Fitting a minibinder to a hydrophobic patch on cell wall mannoprotein 1

An oily patch on a protein surface offers a binder something to bury, but few cues for how to sit. The binder has to match its shape without stranding nearby polar groups away from water. That was the problem posed by this site on cell wall mannoprotein 1 from Eurotiales, a mostly helical surface rich in leucine, isoleucine and valine.

The target sequence, which may be one domain of the protein: MLPNTVTALVLSFSLVAAGPIVKRSVLTDLTTIGNDLTTLQKDITGWDGSVLSAIPLLGDVTNVENAIKTAINDTDASAPFGASDSTSVTNEVLTLEPQITTTLNDLVQKEPQVAAIGYTSQVQSSLTTLKNLTDQLTSALESKATSSDASTIANATTSIDAAFSSAIAAF

The starting design, a 76-residue minibinder: MSEFVKSMEEALENGDLSKEELKEMIFKILRAFKDEGHFDHFDDNYYAAQQLLKSRSSDQLINMLRQLIEEFKEAQ

A model of the two together, with the target as the first chain:
């Protein structure tokens, strides 16, 4: 079927690439969360308070939720992280921490506009869902990380939970 | 465009719209916003709007439609 040279090259490349596929999936998932948070934050800050422009915001929230769910599933399916992979995952969590807290603060700044269109209960419900998903993700990452990195992730989680609790209380 | 707004307002005042009819009216006004350059990337946001409307009660859809009609009038 395939030429001997092409088959041997493909098999050799595949064996090299087959290593930490689950680890690359988790890192990619965390990057996707960060990209989706950037989009959400941009749309929050640009929101003029209209119902029309709120529709993309709700889409952005759904995208963040789905990205977190994918990351939870891939983390649960992963073998425990080796030391290098544990460091990489932990660094991504430390990058996400300020993105999450800044986005939540930006949303709180818009509370008067949310109240003006009558959507405070919807926002509070979405924040509660996002908090629960985020806690599930960090718990899953802690279970796969080294003990030292799990402590770092737990500290970041405390900060993130405080920001979620404050934002939920604001609505 | 005044006839479009009057038609939408009259349909709402009759008060006998099903949820599917309310969703259809919401998409009609979103299309009108797009045609006037006030809702770019309509196709990109169509799925998000469908998911949002899926879980709404009739009262929520009525309120949303009223808010969109007023925003459309202000954009004229």

All structures and binding outcomes described here were computed, and none was measured.

At the start, binder L30 and M64 lay against target I55, while binder F33, F39 and L68 gathered around target L52. The binder had an L52 of its own, which met target L58. Binder Q67 and E71 made hydrogen bonds to the target backbone. Each variant was built from the best design so far, the incumbent, and compared with it. Substitutions were carried forward only when the variant became the new incumbent.

1. E71L replaced a glutamate in binder helix 4 that touched target S50 and V51 and hydrogen-bonded to the backbone of target V51 and L52. After this substitution, the binder showed a large loss in predicted affinity relative to the incumbent. The variant could not be placed reliably on the target. Target V51 and L52 sat at the start of a helix, where backbone NH groups often lack partners, so the likely cost was losing a carboxylate that satisfied them.

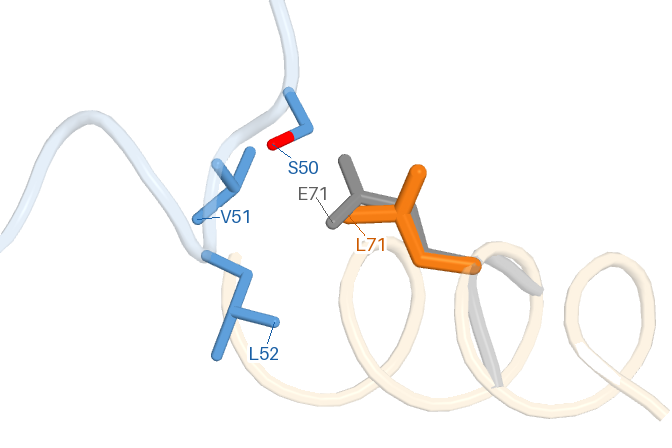
E71L laid onto the earlier design's pose, with the old side chain in gray, the new one in orange and target S50, V51 and L52 in blue. Here and below, any dashes link polar atoms that lie close in one sampled model; only those that persist from model to model count as bonds in the text.

2. Q67H changed a helix 4 glutamine that rested against target V51 and hydrogen-bonded to the backbone of target I117. The prediction suggested essentially unchanged binding, and the incumbent stayed. Histidine kept the V51 contact and leaned on I117 without the hydrogen bond. In this setting, the added packing may have roughly paid for the missing bond.

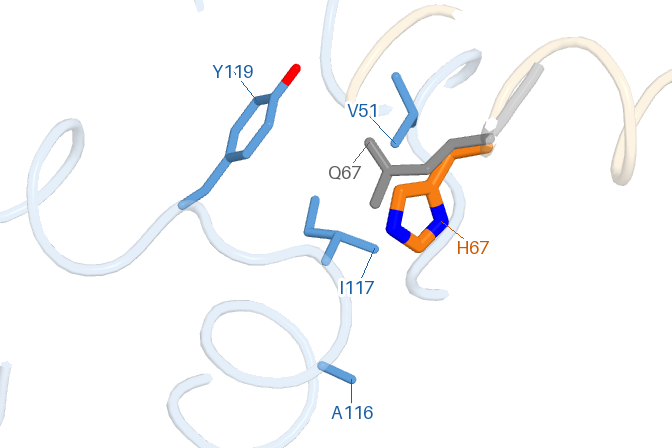
Q67H with target V51, A116, I117 and Y119.

3. F33L put leucine in place of a helix 2 phenylalanine that contacted target L52. Computed affinity fell sharply against the incumbent. Leucine still reached target L52, and contacts appeared between binder R56 and target Y119 and between binder Q67 and target I117. These contacts did not explain the loss.

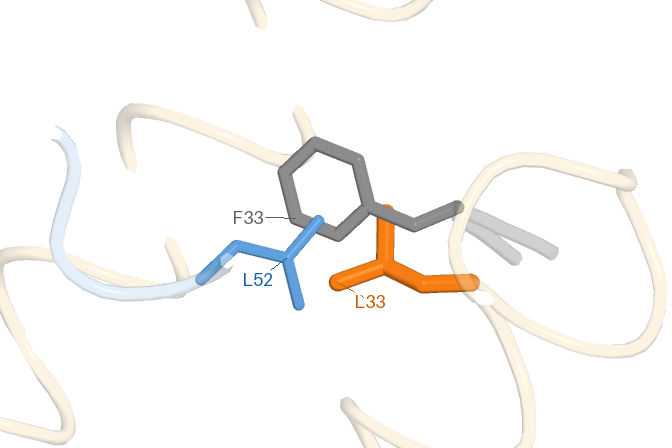
F33L beside target L52.

4. E71V placed a short, branched side chain where glutamate had touched target S50 and V51 and bonded to the backbone of target V51 and L52. The binder was predicted to lose much of its affinity, and no dependable bound arrangement emerged. Like leucine, valine has no side-chain hydrogen-bond acceptor, which again suggested that this spot needed a polar partner despite its oily neighbors.

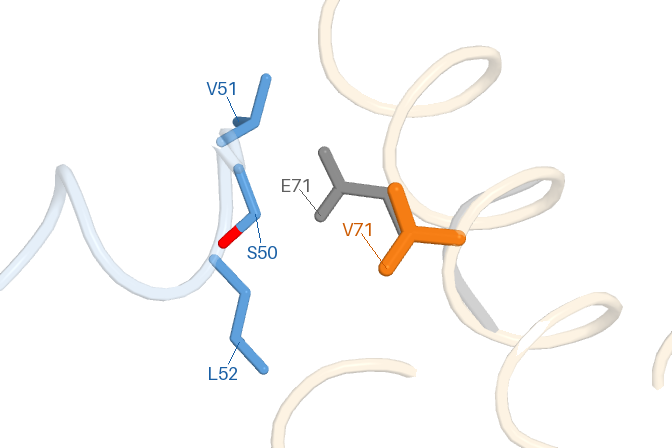
E71V laid onto the earlier design's pose, with target S50, V51 and L52.

5. N45Y enlarged a helix 3 asparagine that only grazed target P56. Modelling suggested better binding, and the variant became the incumbent. Tyrosine made a full contact with P56. Aromatic rings often stack well against proline, and the longer side chain probably covered surface that asparagine had left open.

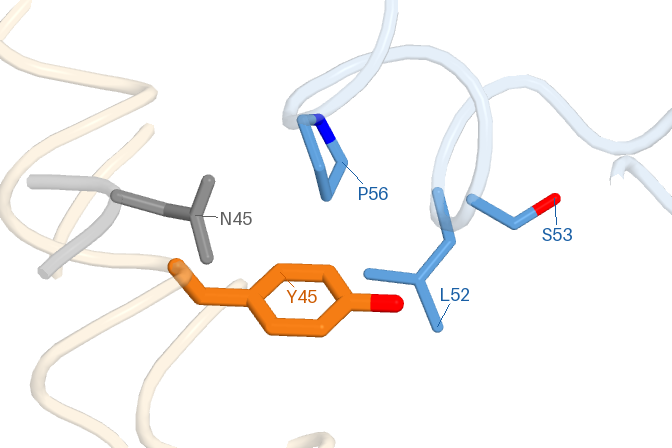
N45Y with target L52, S53 and P56.

6. L52F changed the binder's own L52, in helix 3, which in the incumbent touched target I55 and L58. Predicted affinity increased, so L52F was carried forward with N45Y. Phenylalanine kept only the L58 contact, but binder F39 gained contacts with target I55 and P56, and binder M64 with target V51. The benefit may have come from the larger ring settling the whole interface a little differently.

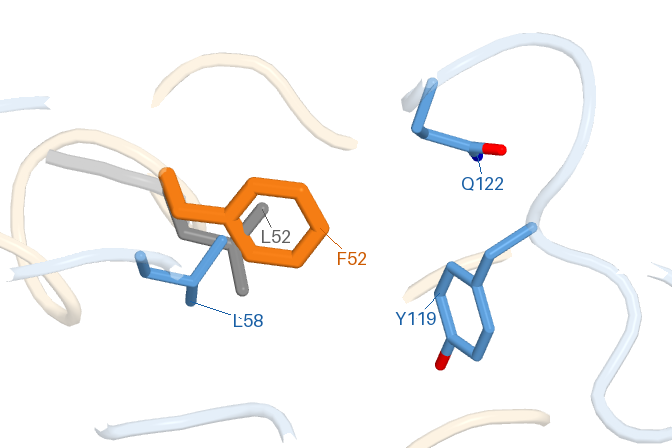
L52F with target L58, Y119 and Q122, the old binder laid onto the new pose.

7. F52W+L68M+E71M altered three binder positions. F52 had contacted target L58, L68 had contacted target V51 and L52, and E71 had held its backbone bonds beside target S50. The binder showed a steep loss in computed affinity, and its position on the target became uncertain. Removing the glutamate was a plausible cause, given the earlier variants there, but the three effects could not be separated.

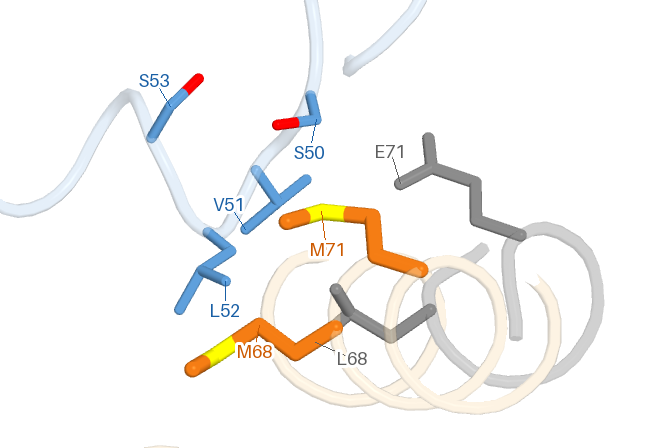
E71M and L68M with target S50, V51, L52 and S53.

8. Q67H was applied to the incumbent carrying N45Y+L52F, in which the glutamine touched target V51 and hydrogen-bonded to both target Y119 and the backbone of target I117. The calculation suggested poorer binding. Histidine lay against V51 and I117 but made neither bond, although binder N63 picked up one to the I117 backbone. The same substitution had been neutral in variant 2, and the likely difference was that glutamine now also had the Y119 bond to lose.

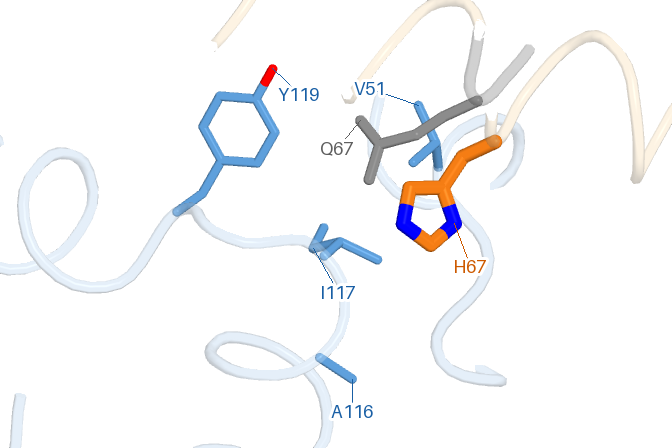
Q67H near target V51, A116, I117 and Y119.

9. D16N removed the negative charge from a binder loop residue that had no lasting contact with the target. Predicted affinity dropped far below that of the incumbent. Asparagine made no lasting contact either, so the interface offered no explanation. The aspartate may have supported the binder's own fold, but that was only a guess.

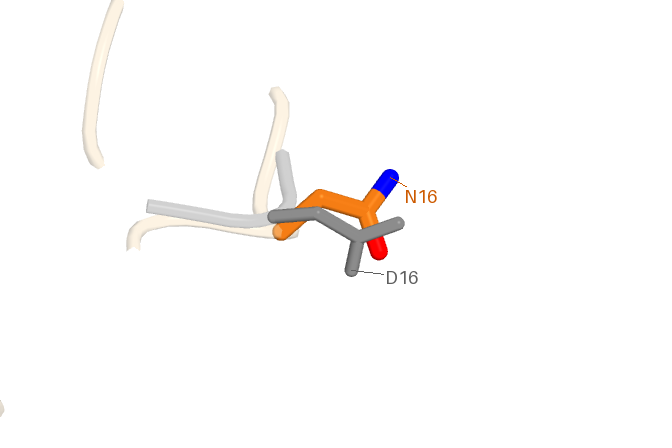
D16N, with no target residue close enough to be drawn.

10. Q50R added a positive charge at a binder helix 3 position that did not consistently touch the target. The binder showed parity with the incumbent in modelled affinity, and the substitution was not kept. Arginine found no steady partner on the target, which probably left the interface indifferent to the change.

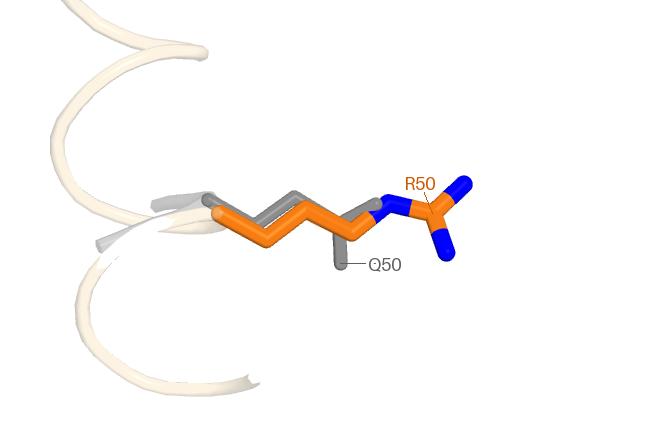
Q50R, with no target residue near enough to appear.

11. M1S+F39I+A48P combined changes at the binder's N-terminus, in a loop and in helix 3. M1 had made no regular target contact, F39 had touched target L52, I55 and P56, and A48 had only brushed target L58, G59 and T62. The prediction suggested much better binding, and all three substitutions entered the incumbent. P48 sat against target I55, L58 and G59, I39 kept only target L52, and S1 stayed off the interface. Binder Y45 also spread onto target L52 and I55. Proline's compact ring may have suited the space over G59, which has no side chain, while the smaller residue at 39 may have made room for Y45. None was tested alone, so the credit belonged to the set.

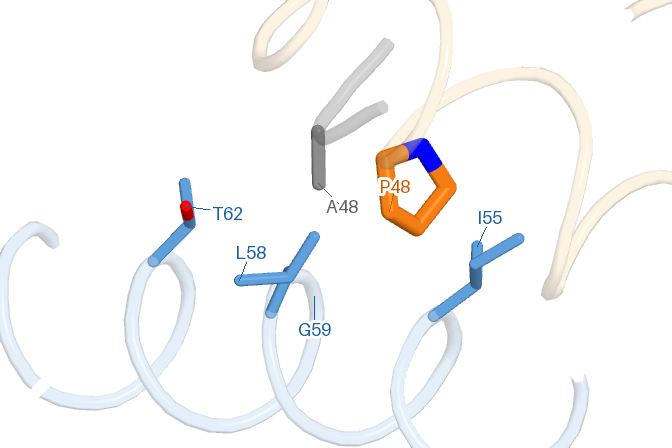
A48P with target I55, L58, G59 and T62.

12. F33E put a carboxylate where the helix 2 phenylalanine met target L52. Computed affinity decreased greatly, and the variant had no well-defined position on the target. Holding a charge against a leucine may have been costly, although that could not account for the earlier result with F33L.

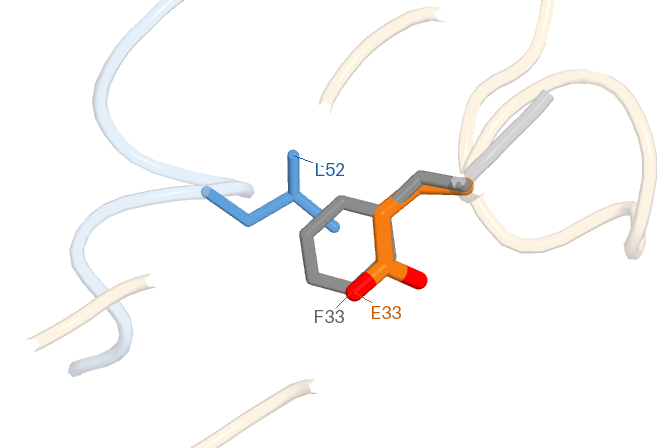
F33E laid onto the earlier design's pose, beside target L52.

13. L68F introduced an aromatic ring at the helix 4 leucine that contacted target V51 and L52. Afterward, the binder showed a large predicted loss in affinity. No trustworthy complex was available to inspect, but the ring may have been too bulky for a space that fitted leucine.

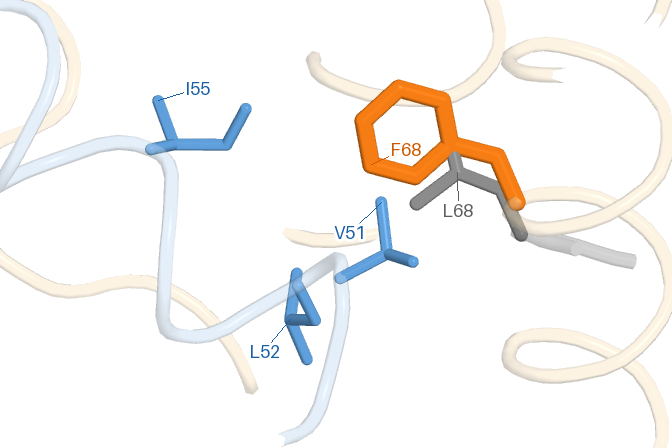
L68F with target V51, L52 and I55.

14. L68V shortened that same binder leucine next to target V51 and L52. Modelling suggested far poorer binding and left the binder's placement unresolved. Valine has less reach than leucine and is less comfortable in a helix. Together with L68F, this implied that the position depended on shape as well as hydrophobicity.

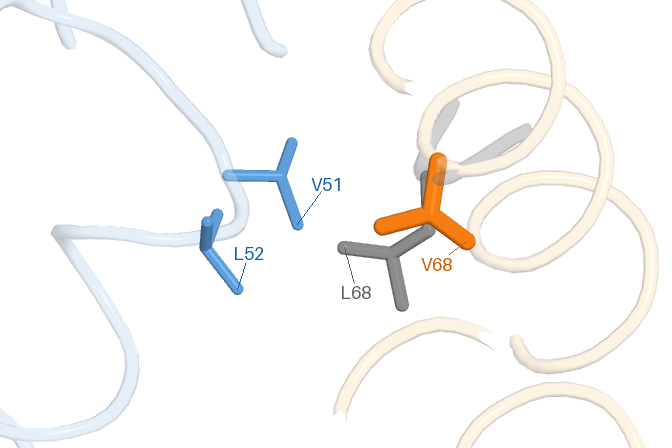
L68V laid onto the earlier design's pose, with target V51 and L52.

15. I39V+M64N+E71R changed the loop isoleucine touching target L52, the helix 4 methionine touching target V51 and I55, and the glutamate bonded to the backbone of target V51 and L52. Expected affinity fell steeply, with no reliable binding geometry. Arginine cannot stand in for glutamate as a hydrogen-bond acceptor, and asparagine would bring a polar group to an oily surface. Either could have contributed, as could the shorter side chain at 39.

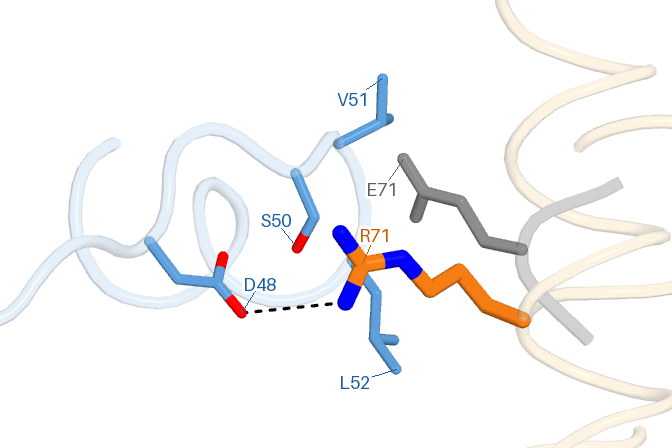
E71R with target D48, S50, V51 and L52.

16. Q67I+L68F+E71L rewrote the face of binder helix 4 around target V51. Q67 had bonded to target I117 and Y119, L68 had lain against target V51 and L52, and E71 had bonded to the backbone of that pair. The binder suffered a heavy loss in predicted affinity and could not be positioned with any certainty. L68F and E71L had each been damaging alone, so the result said little about Q67I.

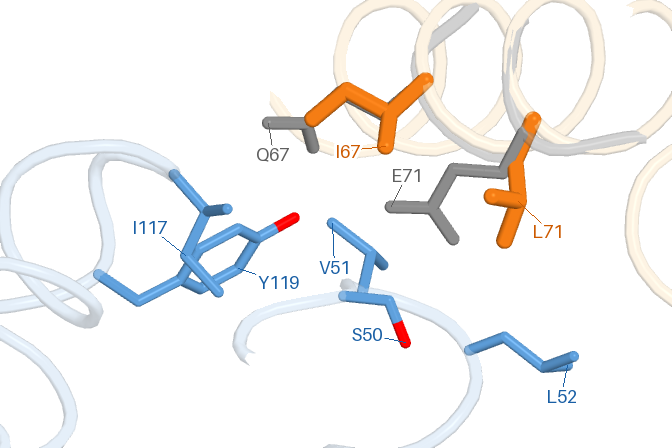
Q67I and E71L laid onto the earlier design's pose, with target S50, V51, L52, I117 and Y119.

17. F33S exchanged the helix 2 ring beside target L52 for a small polar side chain. The calculation suggested about the same binding, and the incumbent kept its phenylalanine. Serine made only glancing contact with target L52, so close packing there seemed dispensable. The contacts did not reveal why serine was tolerated when leucine was not.

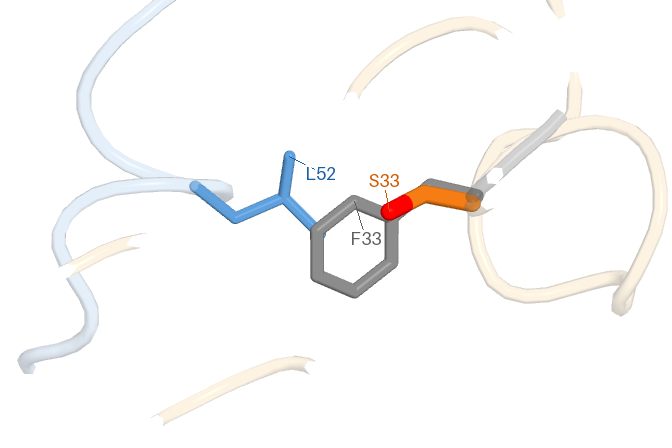
F33S beside target L52.

The best design overall was variant 11, which carried M1S+F39I+N45Y+A48P+L52F. It was predicted to bind far better than the starting design, and its interface was modelled with confidence.

The final sequence: SSEFVKSMEEALENGDLSKEELKEMIFKILRAFKDEGHIDHFDDYYYPAQQFLKSRSSDQLINMLRQLIEEFKEAQ

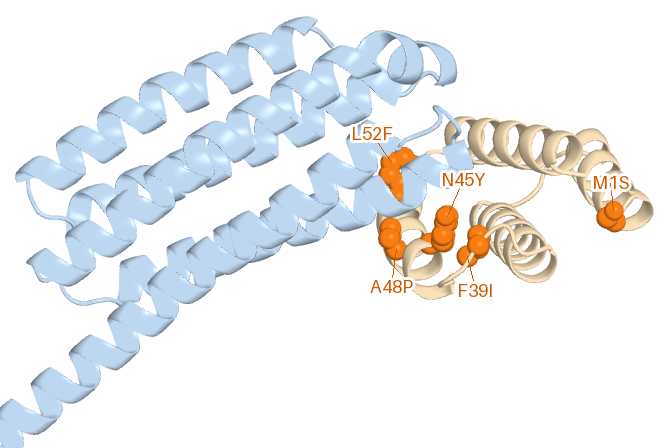
The whole final complex, with the target in pale blue, the binder in pale orange and the side chains that differ from the start as orange spheres.

For this target, the predictions favored a close-fitting hydrophobic cover with hydrogen bonds at its edges. On binder helix 3, that meant aromatic residues at 45 and 52, each of which helped as a single substitution. In the final complex, Y45 covered target L52, I55 and P56, and F52 reached target L58, Y119 and Q122. A compact P48 over target I55, L58 and G59 and an I39 beside target L52 were favored as part of a set with S1. Binder L30 against target I55 and M64 against target V51 and I55 added to the nonpolar surface, though neither was varied alone.

On binder helix 4, the predictions favored glutamate at 71 to accept hydrogen bonds from the backbone of target V51 and L52, leucine at 68 to fit against the same pair, and glutamine at 67 to bond with target I117 and Y119. They argued against hydrophobic replacements at 71, a larger or smaller side chain at 68, and histidine at 67 once the Y119 bond was present. They also disfavored leucine or glutamate at binder position 33, where phenylalanine or serine served, and asparagine in place of binder D16, even though that residue lay away from the interface.